# Side-chain variants of a minibinder against an eL8/eL30/eS12/Gadd45 domain protein

The starting design is a 63-residue minibinder that lays two helices against a largely helical surface of its target, a ribosomal protein eL8/eL30/eS12/Gadd45 domain-containing protein from Bacillota.

Starting design: SERLRELRRLKALAKSLMSFPQFARLAERVVEENAGDPDVVRETRQFVRAVIASGDTPRPPSA

Target: MNKFYSLLGLGMKAGYLKSGEMGCEIAIKKRKCRLLIIASDASENTKSKFIKLTRRYGTKYIIYGDKTTLGSSIGKTLISTIAVCDENFSKAIVKLL

The binder's first helix presents leucines to target Lys3, Ser6, Leu10 and Lys13 and, farther along, to Ala92, Lys95 and Leu96. The connecting loop and the start of the second helix meet target Asn88, and that helix continues past target Phe89 and Tyr16 to Ala14 and Gly15.

All structures and effects on binding reported here are computational predictions, not experimental measurements. Each design carries one new binder mutation and is compared with the reference, the best design up to that point.

## 1. Leucine 13 to glutamate

Binder Leu13, in the first helix, rests against target Lys3. Glutamate here is strongly disfavored by the calculation, and no reliable bound arrangement emerges. Although it could in principle pair with the lysine, nonpolar contact probably matters more.

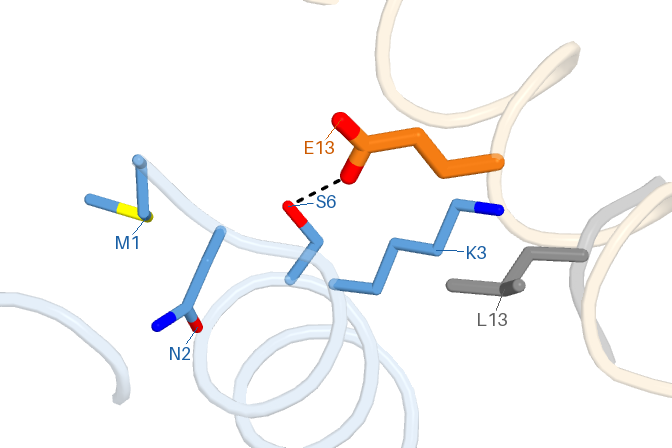
Leucine 13 to glutamate, with the old side chain in gray, the new one in orange, and target Met1, Asn2, Lys3 and Ser6 in blue. These views use one predicted model apiece and draw its polar contacts as dashes; the text counts only contacts that most of the models share.

## 2. Leucine 7 to alanine

Binder Leu7, earlier in the same helix, touches target Lys13. Shortening it to alanine is predicted to weaken binding greatly, leaving the binder's placement uncertain. A methyl group is probably too short to cover the hydrocarbon portion of that lysine.

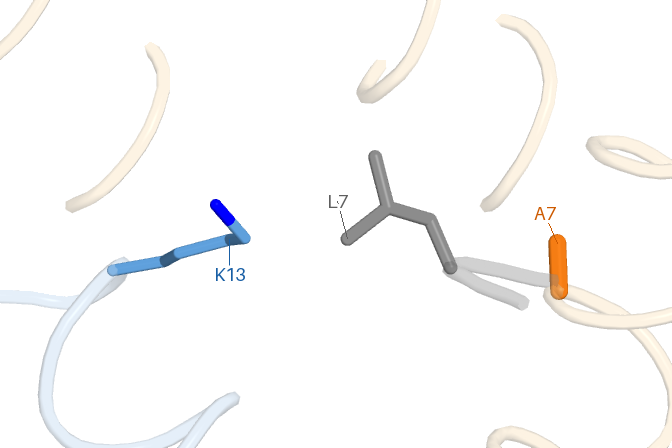
Leucine 7 to alanine, overlaid on the reference pose beside target Lys13.

## 3. Glutamine 22 to valine

Binder Gln22, in the second helix, lies against target Asn88 and hydrogen-bonds to it. The valine design is expected to be a much weaker binder and cannot be positioned with confidence. Valine's short side chain forms no hydrogen bonds, which may account for the loss.

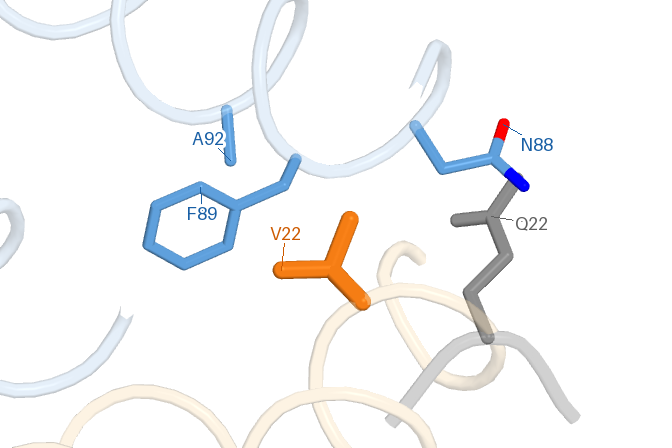
Glutamine 22 to valine, superimposed on the reference pose near target Asn88, Phe89 and Ala92.

## 4. Methionine 18 to leucine

Binder Met18 reaches target Asn88 from the loop between the helices. The calculation heavily disfavors leucine and yields no dependable complex. Both residues are nonpolar, so shape is the likelier cause: flexible, unbranched methionine may fit where a forked side chain cannot.

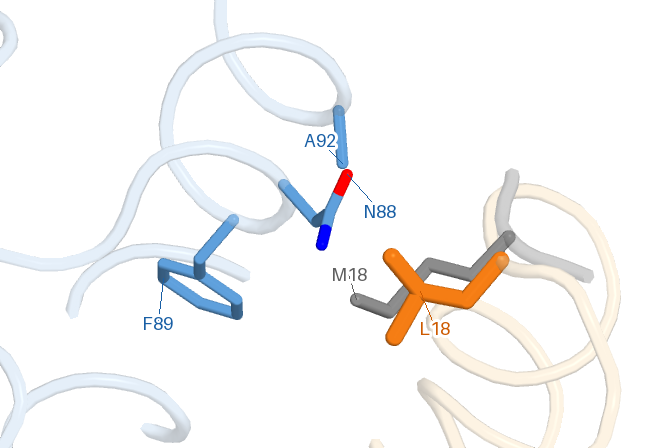
Methionine 18 to leucine, with target Asn88, Phe89 and Ala92.

## 5. Glutamate 33 to glutamine

Binder Glu33, in the second helix, sits against target Ala14 and Gly15. Its neutral counterpart, glutamine, leaves predicted binding about the same and is not carried forward. Gln33 touches the same residues, suggesting that this contact does not need a negative charge.

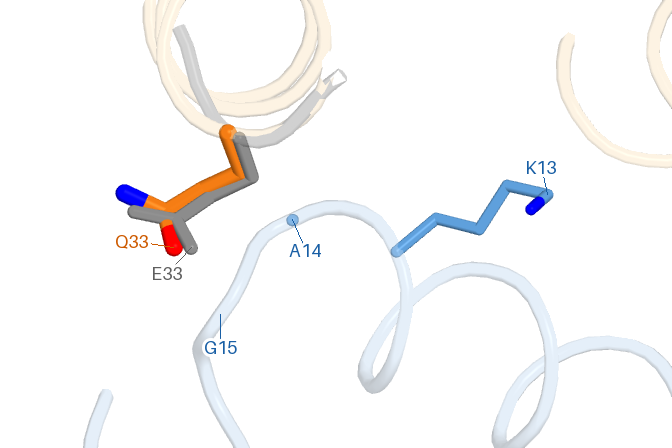
Glutamate 33 to glutamine, with target Lys13, Ala14 and Gly15.

## 6. Arginine 29 to tyrosine

Binder Arg29, in the second helix, contacts target Ala14 and Tyr16 and hydrogen-bonds to the Ala14 backbone. Tyrosine is predicted to weaken binding sharply, with no well-defined binding mode. A rigid ring probably cannot bring a donor to the backbone as the long, flexible arginine does.

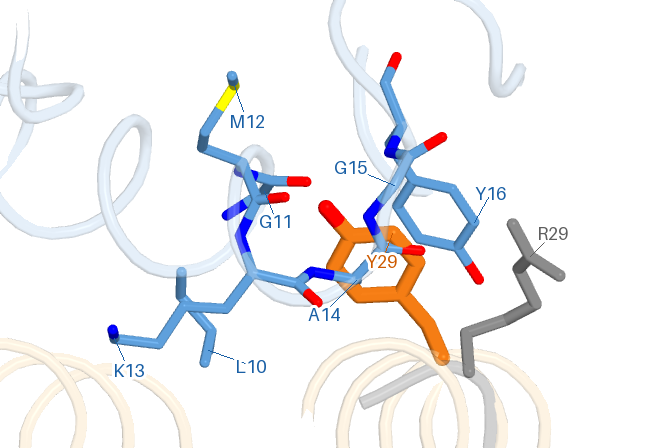
Arginine 29 to tyrosine, laid over the reference pose alongside target residues Leu10 through Tyr16.

## 7. Arginine 29 to methionine

Binder Arg29, still beside target Ala14 and Tyr16, is now exchanged for a flexible nonpolar residue. This design is also strongly disfavored by the calculation, and its contacts are uncertain. Methionine mimics arginine's stalk but lacks its guanidinium group, so the charged, hydrogen-bonding tip appears important.

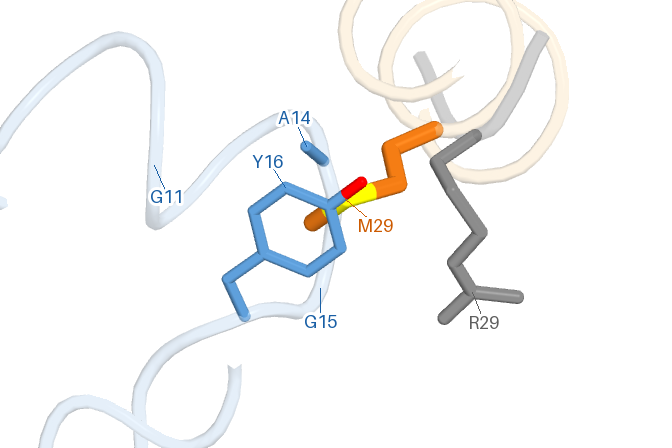
Arginine 29 to methionine, overlaid on the reference pose with target Gly11, Ala14, Gly15 and Tyr16.

## 8. Leucine 17 to threonine

Binder Leu17 ends the first helix among target Ala92, Lys95 and Leu96, and its backbone hydrogen-bonds to Lys95. With threonine, the design is expected to be a far weaker binder. No trustworthy placement is obtained, plausibly because a smaller, polar side chain covers this nonpolar patch poorly.

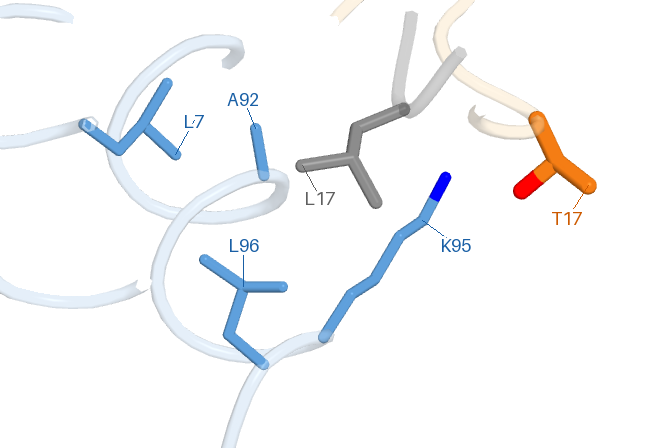
Leucine 17 to threonine, superimposed on the reference pose among target Leu7, Ala92, Lys95 and Leu96.

## 9. Leucine 26 to tyrosine

Binder Leu26, in the second helix, nestles against target Leu10, Tyr16 and Phe89. The calculation disfavors tyrosine by a wide margin and leaves the complex unresolved. This hydrophobic cluster may have neither room for the ring nor a partner for its hydroxyl.

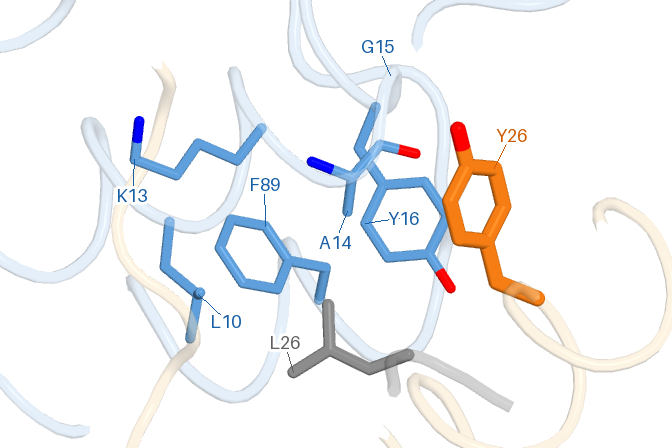
Leucine 26 to tyrosine, placed on the reference pose near target Leu10, Ala14, Tyr16 and Phe89.

## 10. Leucine 10 to glutamate

Binder Leu10, in the first helix, meets target Ser6 and the target's own Leu10. Glutamate is predicted to weaken binding severely, and the bound geometry becomes unreliable. A likely cost is stripping water from a charged carboxylate held against the target helix.

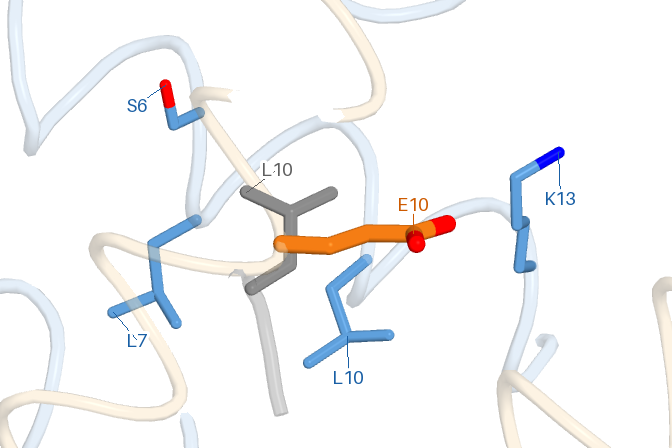
Leucine 10 to glutamate, overlaid on the reference pose with target Ser6, Leu7, Leu10 and Lys13.

## 11. Asparagine 34 to tyrosine

Binder Asn34, late in the second helix, hydrogen-bonds to the backbone of target Lys13. The tyrosine design is expected to be a much weaker binder and lacks a convincing fit. Tyrosine's hydroxyl probably extends too far to reproduce the bond made by the compact amide.

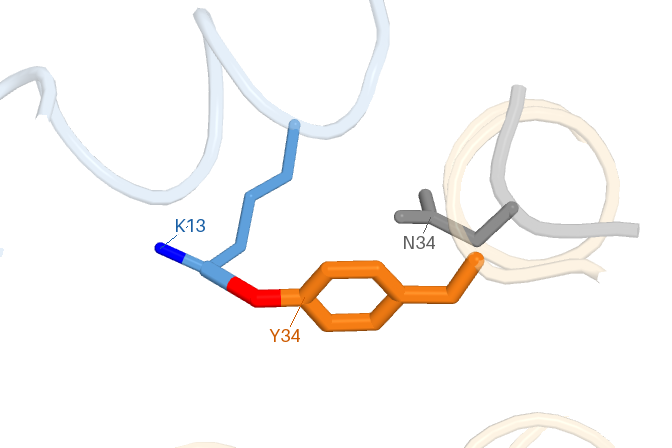
Asparagine 34 to tyrosine, beside target Lys13.

## 12. Proline 58 to asparagine

Binder Pro58 lies in a loop near the C terminus and has no persistent contact with the target. Asparagine is favored by the calculation, and this design becomes the reference. Asn58 makes no lasting contact either, so the interface does not explain the gain. An indirect effect of freeing the backbone from proline's ring is possible.

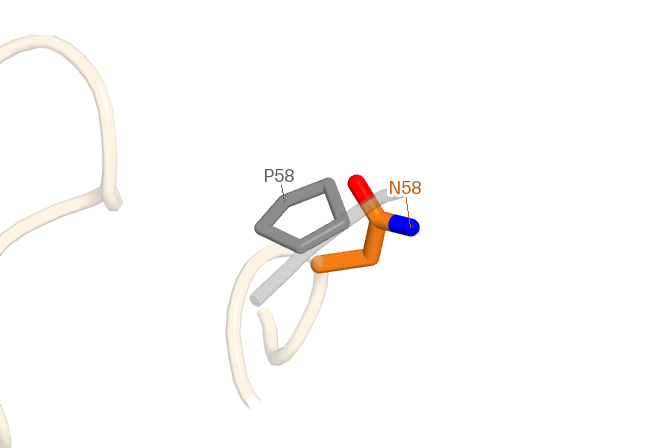
Proline 58 to asparagine, with no target residue near enough to be shown.

## 13. Lysine 11 to leucine

In the current reference, binder Lys11 of the first helix only grazes target Leu10. Leucine is predicted to strengthen binding and joins Asn58 in the reference. Its contact with target Leu10 remains marginal, offering little explanation. Leucine may suit that nonpolar neighbor better than a charged residue does, or it may stabilize the binder's helix.

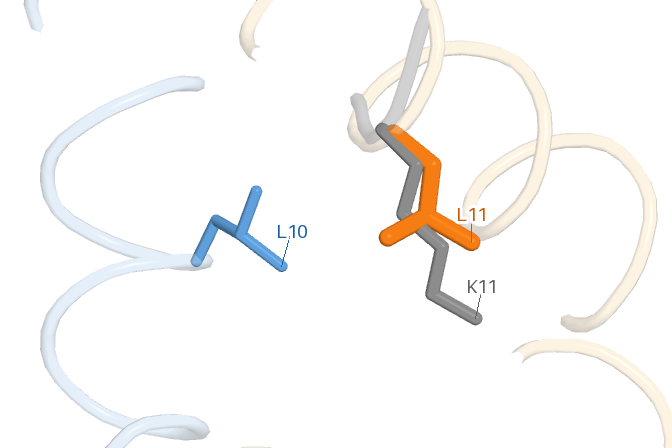
Lysine 11 to leucine, near target Leu10.

## 14. Leucine 10 to glutamine

Binder Leu10, which lies against target Ser6 and Leu10, is this time replaced by a neutral amide. The design is expected to be a stronger binder and becomes the reference, retaining Leu11 and Asn58.

Gln10 keeps the contact with target Leu10 and adds hydrogen bonds to target Lys13 and the backbone of target Ser6. Elsewhere, binder Leu11 settles against target Leu10, binder Leu13 reaches target Leu96, and binder Met18 meets target Ala92. Unlike glutamate, glutamine has no charge to bury and can donate a hydrogen bond to a backbone carbonyl. This may explain their opposite outcomes, although glutamate is assessed on an earlier reference.

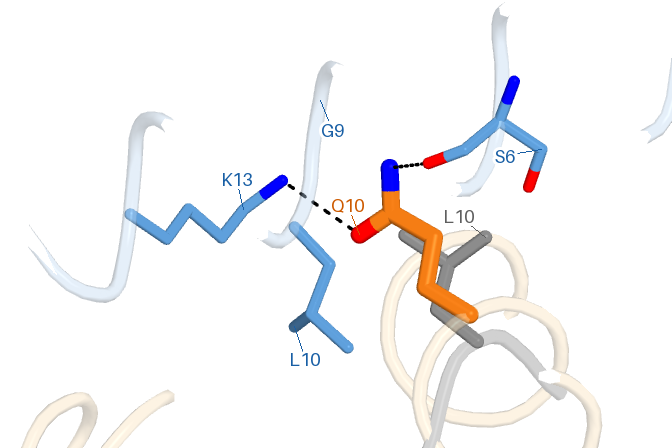
Leucine 10 to glutamine, with target Ser6, Gly9, Leu10 and Lys13.

## 15. Glutamate 33 to arginine

This mutation reverses the charge of binder Glu33, next to target Ala14 and Gly15. The calculation shows no clear preference, and the reference stands. Arg33 preserves those contacts, while binder Val30 gains one with target Lys13. The charged tip probably remains in solvent, where its sign matters little.

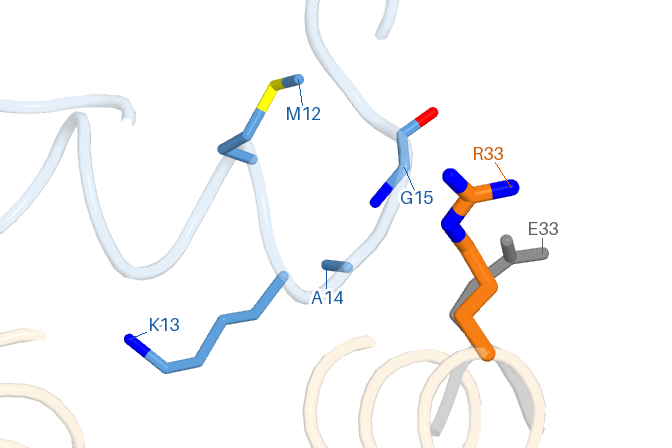
Glutamate 33 to arginine, with target Met12, Lys13, Ala14 and Gly15.

## 16. Leucine 17 to isoleucine

Binder Leu17, which touches target Ala92, Lys95 and Leu96, is exchanged for its isomer. Predicted binding is essentially unchanged, so leucine stays. Ile17 still contacts target Ala92 and Leu96 and keeps the backbone hydrogen bond to Lys95, but no longer rests against that lysine. Binder Leu13 loses target Leu96, and binder Met18 loses target Asn88. Since isoleucine shares threonine's beta branch, size and hydrophobicity seem more important here than branching.

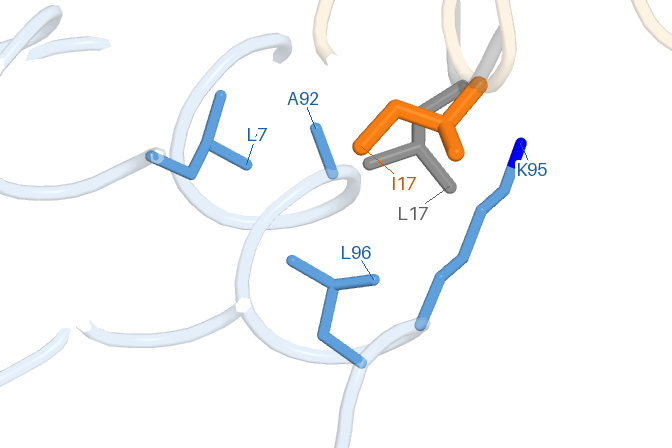
Leucine 17 to isoleucine, among target Leu7, Ala92, Lys95 and Leu96.

## 17. Glutamate 33 to glutamine

Binder Glu33, beside target Ala14 and Gly15, is again neutralized, now in the presence of binder Gln10, Leu11 and Asn58. The design is expected to bind about as well as the reference and is not adopted. The contacts persist, which again suggests that the charge is dispensable.

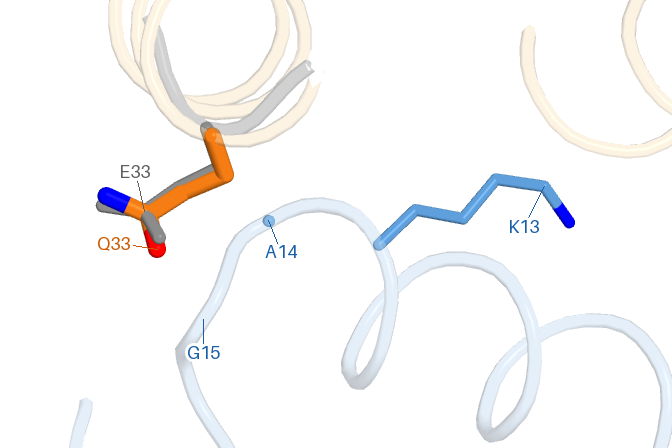
Glutamate 33 to glutamine, next to target Lys13, Ala14 and Gly15.

## 18. Glutamate 33 to leucine

A nonpolar side chain replaces binder Glu33 at target Ala14 and Gly15. It is neither favored nor disfavored by the calculation, and glutamate is kept. Leu33 touches only target Ala14, while binder Gln10, Leu26 and Val30 gain packing contacts with target Ser6, Ala14 and Lys13, respectively. Position 33 appears peripheral, and added contacts need not improve predicted binding.

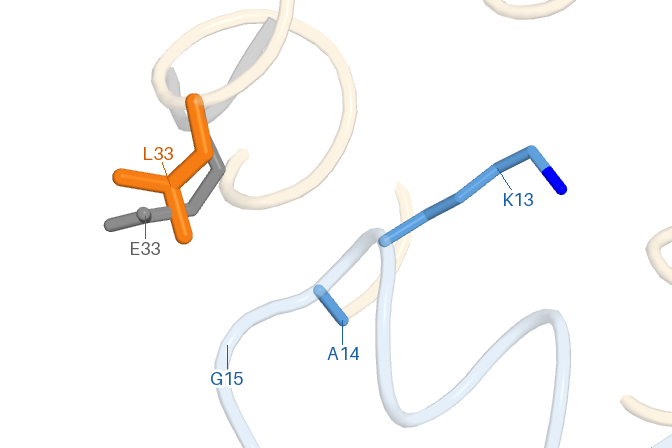
Glutamate 33 to leucine, with target Lys13, Ala14 and Gly15.

## The resulting design and the target's preferences

Design 14 ranks best overall, combining proline 58 to asparagine, lysine 11 to leucine and leucine 10 to glutamine. It is expected to be a far stronger binder than the starting design, and its interface is modelled with confidence.

Final sequence: SERLRELRRQLALAKSLMSFPQFARLAERVVEENAGDPDVVRETRQFVRAVIASGDTNRPPSA

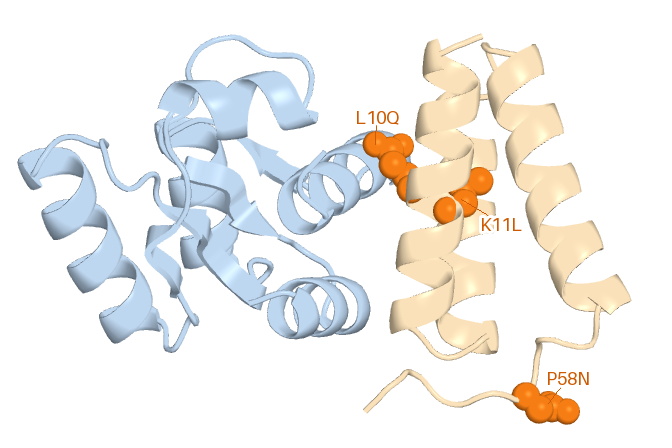
The whole final complex, with the target in pale blue, the binder in pale orange, and side chains that differ from the start as orange spheres.

The predictions favor a core of sizeable nonpolar side chains: binder Leu26 against target Leu10, Tyr16 and Phe89; leucine or isoleucine at binder position 17 against target Ala92 and Leu96; binder Leu13 against target Lys3, Leu7 and Leu96; and binder Leu7 along target Lys13. Flexible methionine is preferred at binder position 18, beside target Asn88 and Ala92.

Around this core, they favor hydrogen-bonding side chains, mostly directed at the target's backbone. Binder Gln10 engages target Ser6 and Lys13, binder Arg29 target Ala14 and Gly15, binder Asn34 target Lys13, and binder Gln22 target Asn88. Binder Leu11 and Asn58 help for less evident reasons, and position 33 accepts acidic, basic, neutral polar and nonpolar residues.

The predictions argue against giving the binder a negative charge at position 10 or 13, a small side chain at 7 or 17, leucine at 18 or a bulky polar ring at 26, and against trading the hydrogen-bonding residues at 22, 29 and 34 for nonpolar or aromatic ones.